The target is an archaeal phosphoribosyl-ATP pyrophosphatase.

Target sequence: MDLNILEELEEVIKDRKINPKEGSYVSGLINNENDILEKIGEECTELLISAKDNKNLDHEAADLIFHIMVLYANKDREFNKVLQELRERRD

Starting nanobody, numbered sequentially along the chain: QVQLVESGGGLVQPGGSLRLSCAASGFTFSNYDMYWVRQAPGKGPEWLSHMSYNGSYTKYTDSVKGRFTISRDNAKNTLYLQMNSLKPDDTAVYYCVAQDALTREPYYWGQGTQVTVSS

Predicted complex (target, then binder):
Amino acid sequence: MDLNILEELEEVIKDRKINPKEGSYVSGLINNENDILEKIGEECTELLISAKDNKNLDHEAADLIFHIMVLYANKDREFNKVLQELRERRD
Amino acid sequence: QVQLVESGGGLVQPGGSLRLSCAASGFTFSNYDMYWVRQAPGKGPEWLSHMSYNGSYTKYTDSVKGRFTISRDNAKNTLYLQMNSLKPDDTAVYYCVAQDALTREPYYWGQGTQVTVSS
Repeated sequence: MDLNILEELEEVIKDRKINPKEGSYVSGLINNENDILEKIGEECTELLISAKDNKNLDHEAADLIFHIMVLYANKDREFNKVLQELRERRD
Repeated sequence: QVQLVESGGGLVQPGGSLRLSCAASGFTFSNYDMYWVRQAPGKGPEWLSHMSYNGSYTKYTDSVKGRFTISRDNAKNTLYLQMNSLKPDDTAVYYCVAQDALTREPYYWGQGTQVTVSS
């Protein structure tokens, strides 16, 4: 399981919050909590559809994960907190 | 240096067909999601179609669904748009657009190719 890709993605997302770039999807989204929440809802719906029709499941799951990571960066939270929560459930 | 060069535009009669090509260079094409966008005179850009980096996902706007087909050949670094049943309303400049599939950064735009549908 390649978790390093999540670290790479998080670093880009954080950078676009601090150093906005013209034409950046993340820069256009990162400072508007309501827009991020709307995207999460949309991607969740797309994931459910993709599961029912057996098309594009990986694509929609990746899109949902991406937007959850944007939400965490909006909240100035490390995405690793998600993994820590899961680990604590075993302890 | 990133380049996207569209070709295949021209004048065509209503009901006709055209195939657009977009030759890409200066980046790893297979890491990028690709889009076709058109802009008609006096109108804002219309995002027509999206194809994921590996070709497994496609989406079309309602106005072209069933008539236009997006495809890509990652071995040739080329994106295509097959346009069938063309209508005068399809007259526009057509742009190829690329976006990093992982980070969504940045959009790269081609220079565009003119498509004119007229009798």

All structures here are generated by a model, and all binding effects are predicted from those structures rather than measured.

Could you say whether Y57S, in the nanobody's CDR2, is likely to hurt the interaction with the target? Yes, it is predicted to hurt. The change trades a large aromatic ring for a small hydroxyl side chain. Neither version settles into a reliable position on the target, so no lost contact can be blamed. The starting nanobody remains the best design so far.

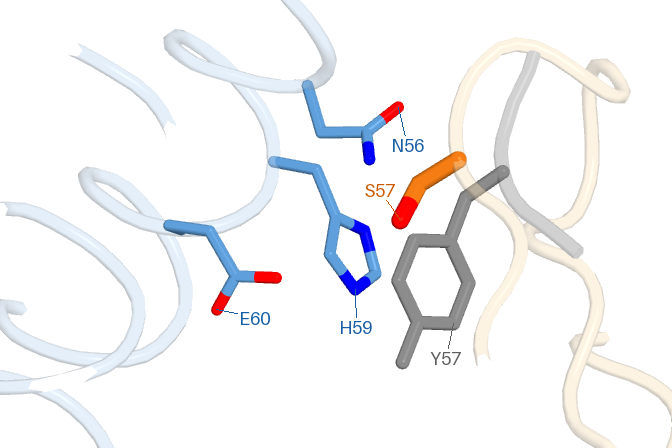
Y57S is shown near the target's Asn56, His59 and Glu60, with the old side chain gray, the new one orange and target residues blue. Each close-up shows one of several predicted models, with close polar atoms joined by dashes; the text goes by what most predictions agree on, which may be fewer bonds.

If we introduce T103F in CDR3, should we expect the binder to improve? No, expect no meaningful change. With threonine the placement is uncertain, whereas Phe103 is modelled against the target's helical residues Leu9 and Val12. An aromatic ring is a reasonable partner for these nonpolar side chains, but the contact brings no clear predicted gain, and Thr103 stays.

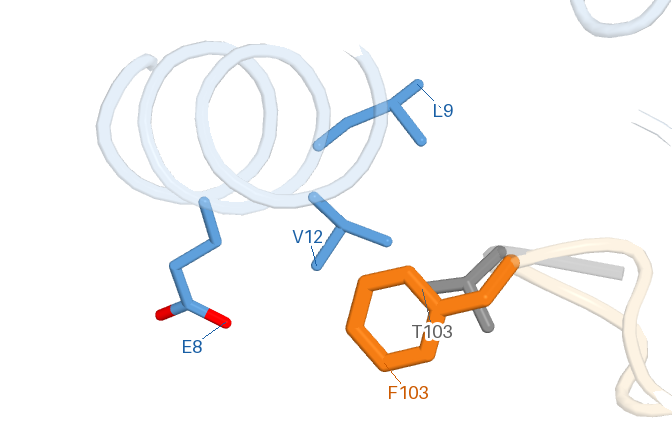
T103F is shown with the target's Glu8, Leu9 and Val12.

Does the CDR3 variant E105T gain or lose affinity compared with the best design so far? It loses predicted affinity. A negatively charged side chain gives way to a shorter, neutral one that branches close to the backbone. With no dependable complex before or after, the cause remains open. The nanobody keeps Glu105.

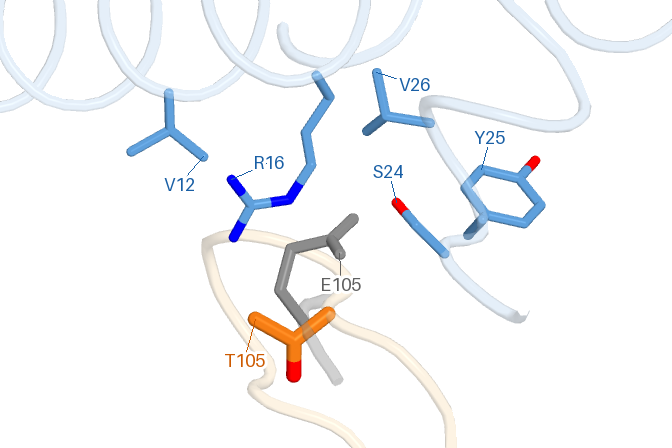
E105T is shown with target residues including Arg16, Ser24 and Tyr25.

Up, down or flat: how does R104V, in CDR3, affect binding? Down, by prediction. Valine removes both the positive charge and the long reach of the nanobody's Arg104. Either might matter, but the model cannot place either version with confidence. The change is dropped.

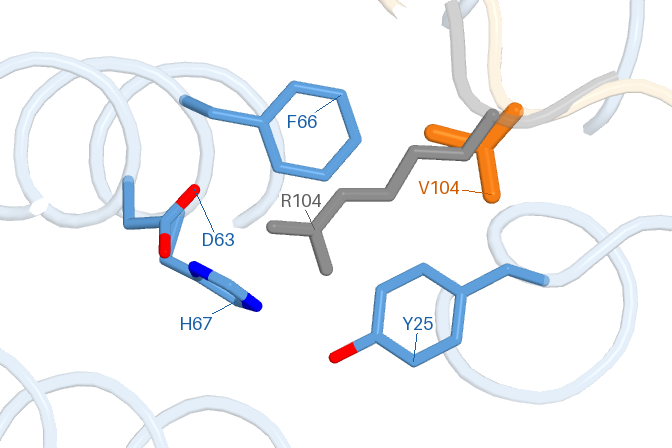
R104V is shown with the target's Tyr25, Asp63, Phe66 and His67.

Is R104I, at the same position, likely to hurt the interaction? Yes, the prediction is weaker binding. Isoleucine offers more nonpolar surface than valine, yet it too falls short of arginine. The binding arrangement is still unresolved, so contacts offer no explanation, and Arg104 stays.

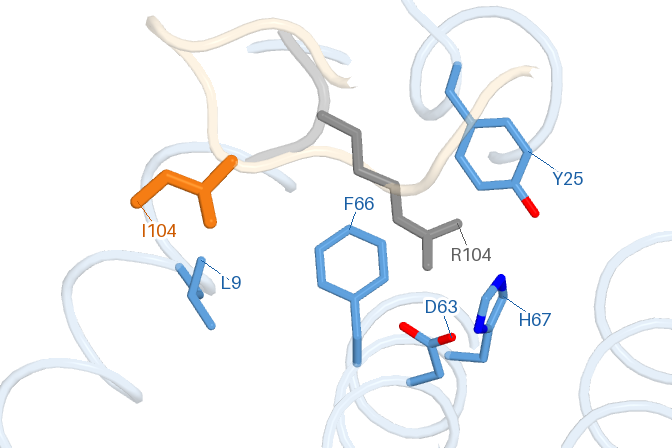
R104I is shown with target residues including Leu9, Tyr25, Asp63 and Phe66.

If we put in R104N, should we expect an improvement? No, expect a decline. Asparagine is polar and can form hydrogen bonds, but it is short and uncharged. Polarity alone does not seem to replace what arginine provides, though there is no trustworthy structure to check this against. The starting design stands.

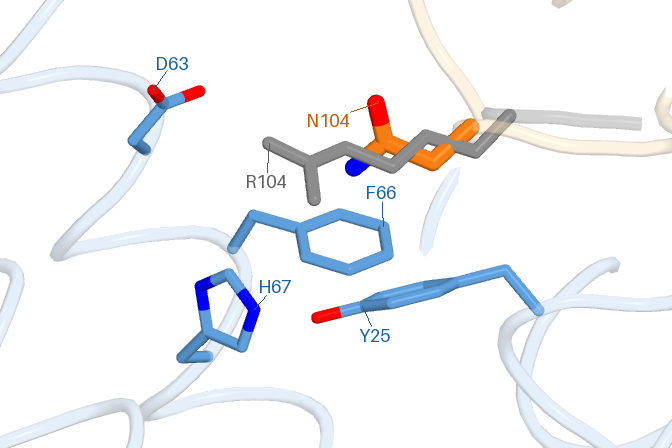
R104N is shown with the target's Tyr25, Asp63, Phe66 and His67.

Does the E105S variant gain or lose affinity against the best design so far? Neither; predicted affinity is about the same. Serine removes the charge at this CDR3 position just as threonine does, so charge loss alone cannot account for the earlier decline. Both the glutamate and serine versions lack a well-defined placement, leaving the difference unexplained. Glu105 is retained.

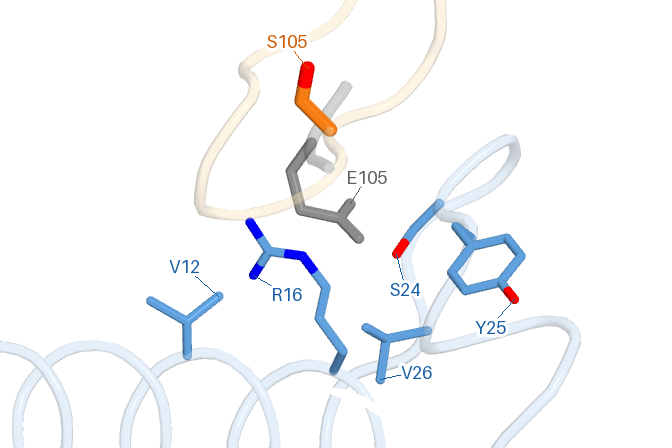
E105S is shown with target residues including Arg16, Ser24 and Val26.

Up, down or flat: what does R104Y do to binding? Down, in the model. Tyrosine restores bulk at this CDR3 position, but as a rigid, neutral ring, and again no convincing complex emerges. Every uncharged replacement tried so far does worse than arginine, whatever its size, which hints that the positive charge is useful. The change is set aside.

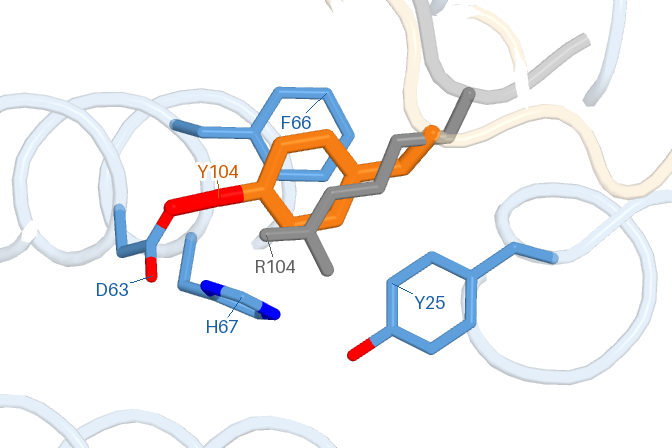
R104Y is shown with the target's Tyr25, Asp63, Phe66 and His67.

Could you tell me whether R104K is likely to hurt the interaction? No, it is predicted to help. Where the arginine design has no settled position, Lys104 rests against the target's Tyr25 and Phe66 and forms a salt bridge with its Asp63, all helical residues. Lysine suits such a site because its carbon chain can lie along aromatic rings while its charged tip meets an acid. Arginine is also positive, so the advantage may come from lysine's slimmer end. This variant becomes the best design so far.

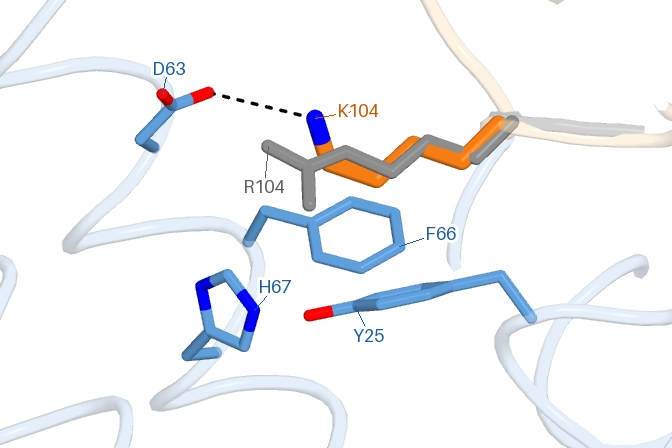
R104K is shown with the target's Tyr25, Asp63, Phe66 and His67.

If we now introduce E105Y in CDR3, should we expect the binder to improve? No, expect a large decline. In the best design so far, Glu105 lies against the target's Arg16 and Ser24, forming a salt bridge with the arginine and a hydrogen bond with the serine. It also hydrogen bonds to the backbone of the target's Tyr25 and Val26. With tyrosine, the model no longer finds a reliable complex. A bulky neutral ring probably cannot fit into this polar network or reproduce it, and Glu105 stays.

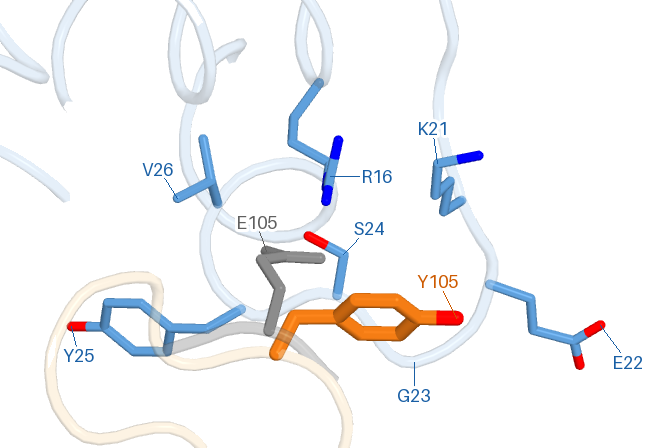
E105Y is shown with target residues including Arg16, Ser24, Tyr25 and Val26.

Does a variant with two CDR3 changes, T103Y and Y107D, gain or lose affinity compared with the best design so far? It gains predicted affinity. Thr103 meets only the target's Val12, while the larger Tyr103 covers Leu9 as well. Position 107 merely grazes the target's loop residue Gly23, whether it holds tyrosine or aspartate. Wider nonpolar coverage is a plausible contributor, but neither change is tested alone, so the credit belongs to the pair. Both are carried forward.

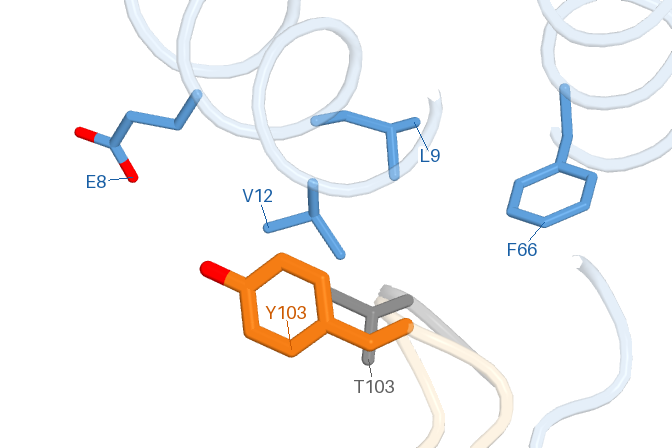
T103Y is shown with the target's Glu8, Leu9, Val12 and Phe66.

Up, down or flat: how does Q99E, in CDR3, affect binding? Flat, as predicted. Gln99 only brushes the target's Tyr25, and Glu99 does the same. The two side chains are nearly the same shape, and the added negative charge finds no evident partner on the target. Gln99 is kept.

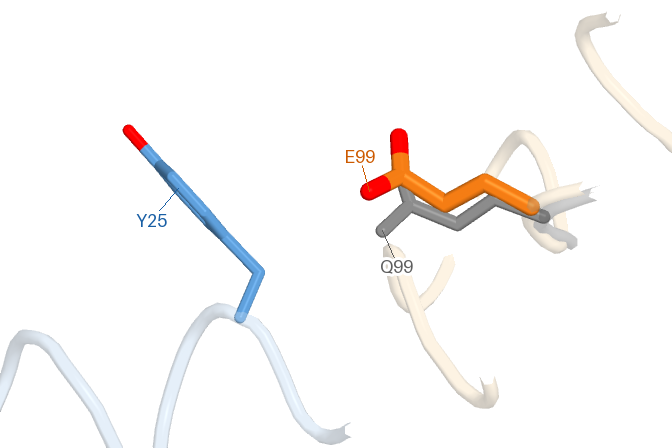
Q99E is shown with the target's Tyr25.

Is S52L, in CDR2, likely to hurt the interaction with the target? Yes, and the predicted loss is large. Ser52 makes only glancing contact with the target's helical His59, yet with leucine the nanobody has no dependable placement at all. So slight a contact does not explain the size of the effect. Leucine may crowd the interface or disturb the shape of CDR2. The serine remains.

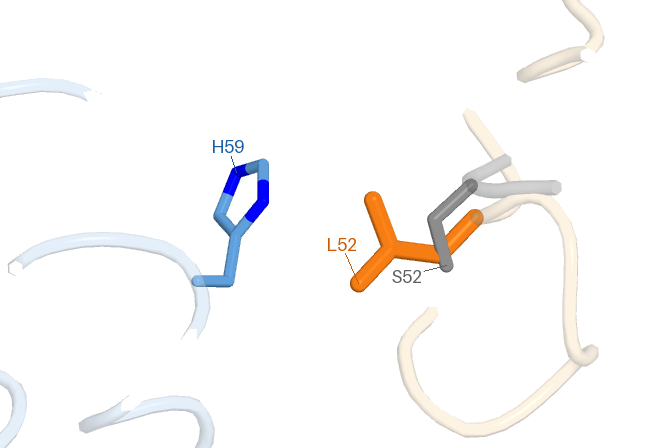
S52L is shown with the target's His59.

If we introduce K104V in CDR3, should we expect better binding? No, expect a decline. Lys104 lies along the target's Tyr25 and Phe66, pairs with its Asp63, and shares a backbone-to-backbone hydrogen bond with Tyr25. The valine variant cannot be placed reliably. Valine is short and cannot form a salt bridge, which probably explains why it falls behind both lysine here and arginine earlier. Lys104 stays.

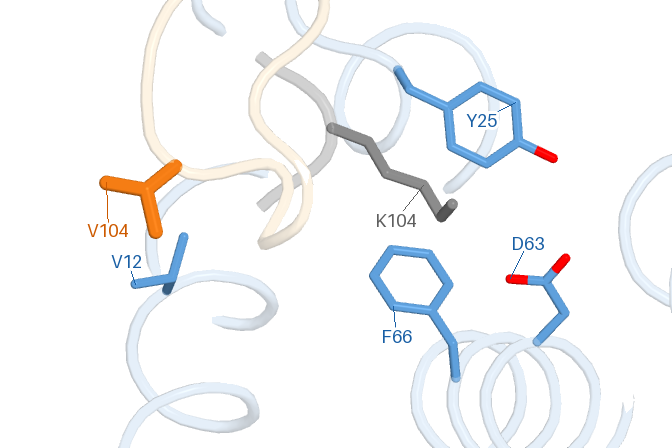
K104V is shown with the variant laid onto the earlier design's pose, beside the target's Val12, Tyr25, Asp63 and Phe66.

Does the CDR3 variant Y103Q gain or lose affinity against the best design so far? It loses a great deal of predicted affinity. Tyr103 covers the target's Leu9 and Val12, whereas the glutamine version yields no well-defined complex. A flexible side chain ending in a polar amide is probably a poor substitute for a ring on this hydrophobic patch. The tyrosine is retained.

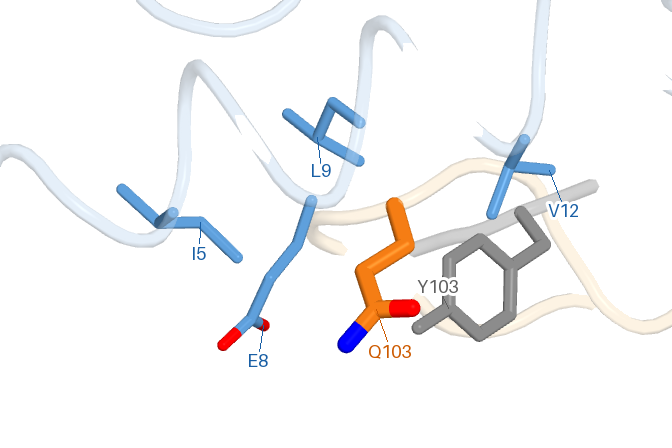
Y103Q is shown with the target's Ile5, Glu8, Leu9 and Val12.

Up, down or flat: what does K104N do to binding? Down, according to the prediction. Asn104 still sits against the target's Tyr25 and Phe66, but the salt bridge to Asp63 and the backbone hydrogen bond to Tyr25 are both gone. This suggests that touching the aromatic rings is only part of this CDR3 residue's job, and that the polar links matter too. The nanobody keeps Lys104.

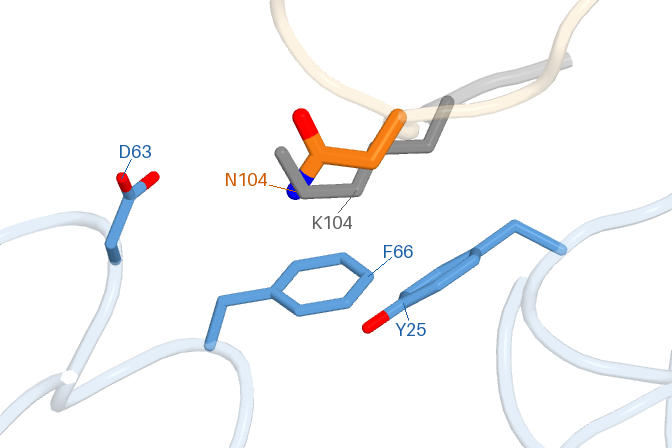
K104N is shown with the target's Tyr25, Asp63 and Phe66.

Could you say whether P106I, in CDR3, is likely to hurt the interaction? No, it is predicted to help greatly. Pro106 only skims the target's loop residue Gly23, while Ile106 forms a backbone-to-backbone hydrogen bond with it. Next door, the nanobody's Glu105 gains a salt bridge to the target's Lys21. Proline has no backbone NH to donate and restricts the chain's shape, so replacing it may let CDR3 line up with the target loop. The gain could therefore owe more to removing proline than to isoleucine itself. This is now the best design so far.

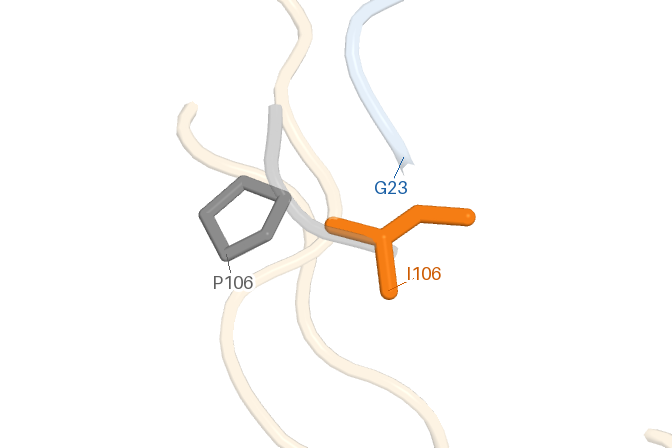
P106I is shown with the target's Gly23.

If we introduce T58I in CDR2, should we expect the binder to improve? No, expect little difference. Neither threonine nor isoleucine makes lasting contact with the target from this position, so the extra nonpolar surface apparently has nothing there to bury against. Thr58 stays.

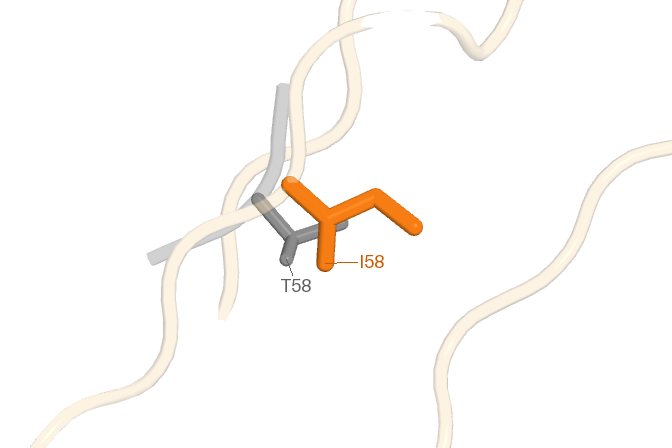
T58I is shown with no target residue close enough to be drawn.

Does the CDR3 variant L102V gain or lose affinity compared with the best design so far? It loses predicted affinity, by a wide margin. Leu102 fits snugly against the target's helical Ile5 and Leu9. Val102, one carbon smaller, makes only faint contact with those two and with Phe66. The nanobody's Ile106 does settle closer against the target's Gly23, but that does not compensate. Being hydrophobic seems insufficient here without leucine's reach, and the change is rejected.

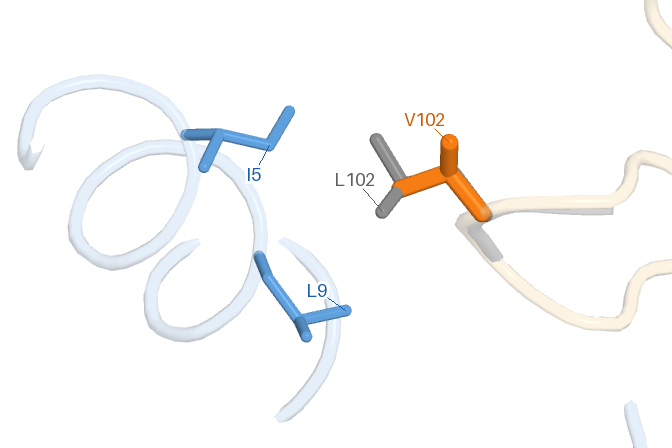
L102V is shown with the target's Ile5 and Leu9.

The best design overall carries R104K, the pair T103Y and Y107D, and P106I. Its predicted binding is far better than that of the starting nanobody, and its interface is modelled with confidence.

Final sequence: QVQLVESGGGLVQPGGSLRLSCAASGFTFSNYDMYWVRQAPGKGPEWLSHMSYNGSYTKYTDSVKGRFTISRDNAKNTLYLQMNSLKPDDTAVYYCVAQDALYKEIDYWGQGTQVTVSS

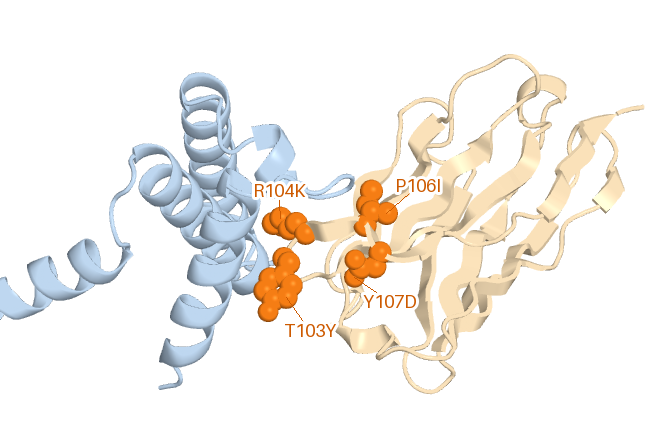
The whole final complex is shown with the target pale blue, the nanobody pale orange and the side chains that differ from the start as orange spheres.

The predictions favor a binder whose interface is carried by CDR3 positions 102 to 106. The target's hydrophobic patch of Ile5, Leu9 and Val12 calls for side chains with enough reach to cover it. Leucine serves at 102, and tyrosine at 103, where in the final model it also hydrogen bonds to the target's Glu8. Position 104 favors lysine, which lies along the target's Tyr25 and Phe66, bonds backbone to backbone with Tyr25 and pairs with Asp63. Position 105 favors glutamate, with salt bridges to the target's Arg16 and Lys21 and a hydrogen bond to Ser24, although serine does about as well in the poorly placed starting design. Position 106 favors a backbone able to hydrogen bond with the target's Gly23, which isoleucine provides. In CDR2, the favored residues are Tyr57, which rests on the target's His59, and the small Ser52.

The predictions argue against shortening Leu102, putting glutamine at 103, using arginine or the tested neutral residues in place of Lys104, placing tyrosine or threonine at 105, and keeping proline at 106. They also disfavor leucine at 52 and serine at 57. The changes tried at 58 and 99, which have little or no contact with the target, offer no predicted benefit.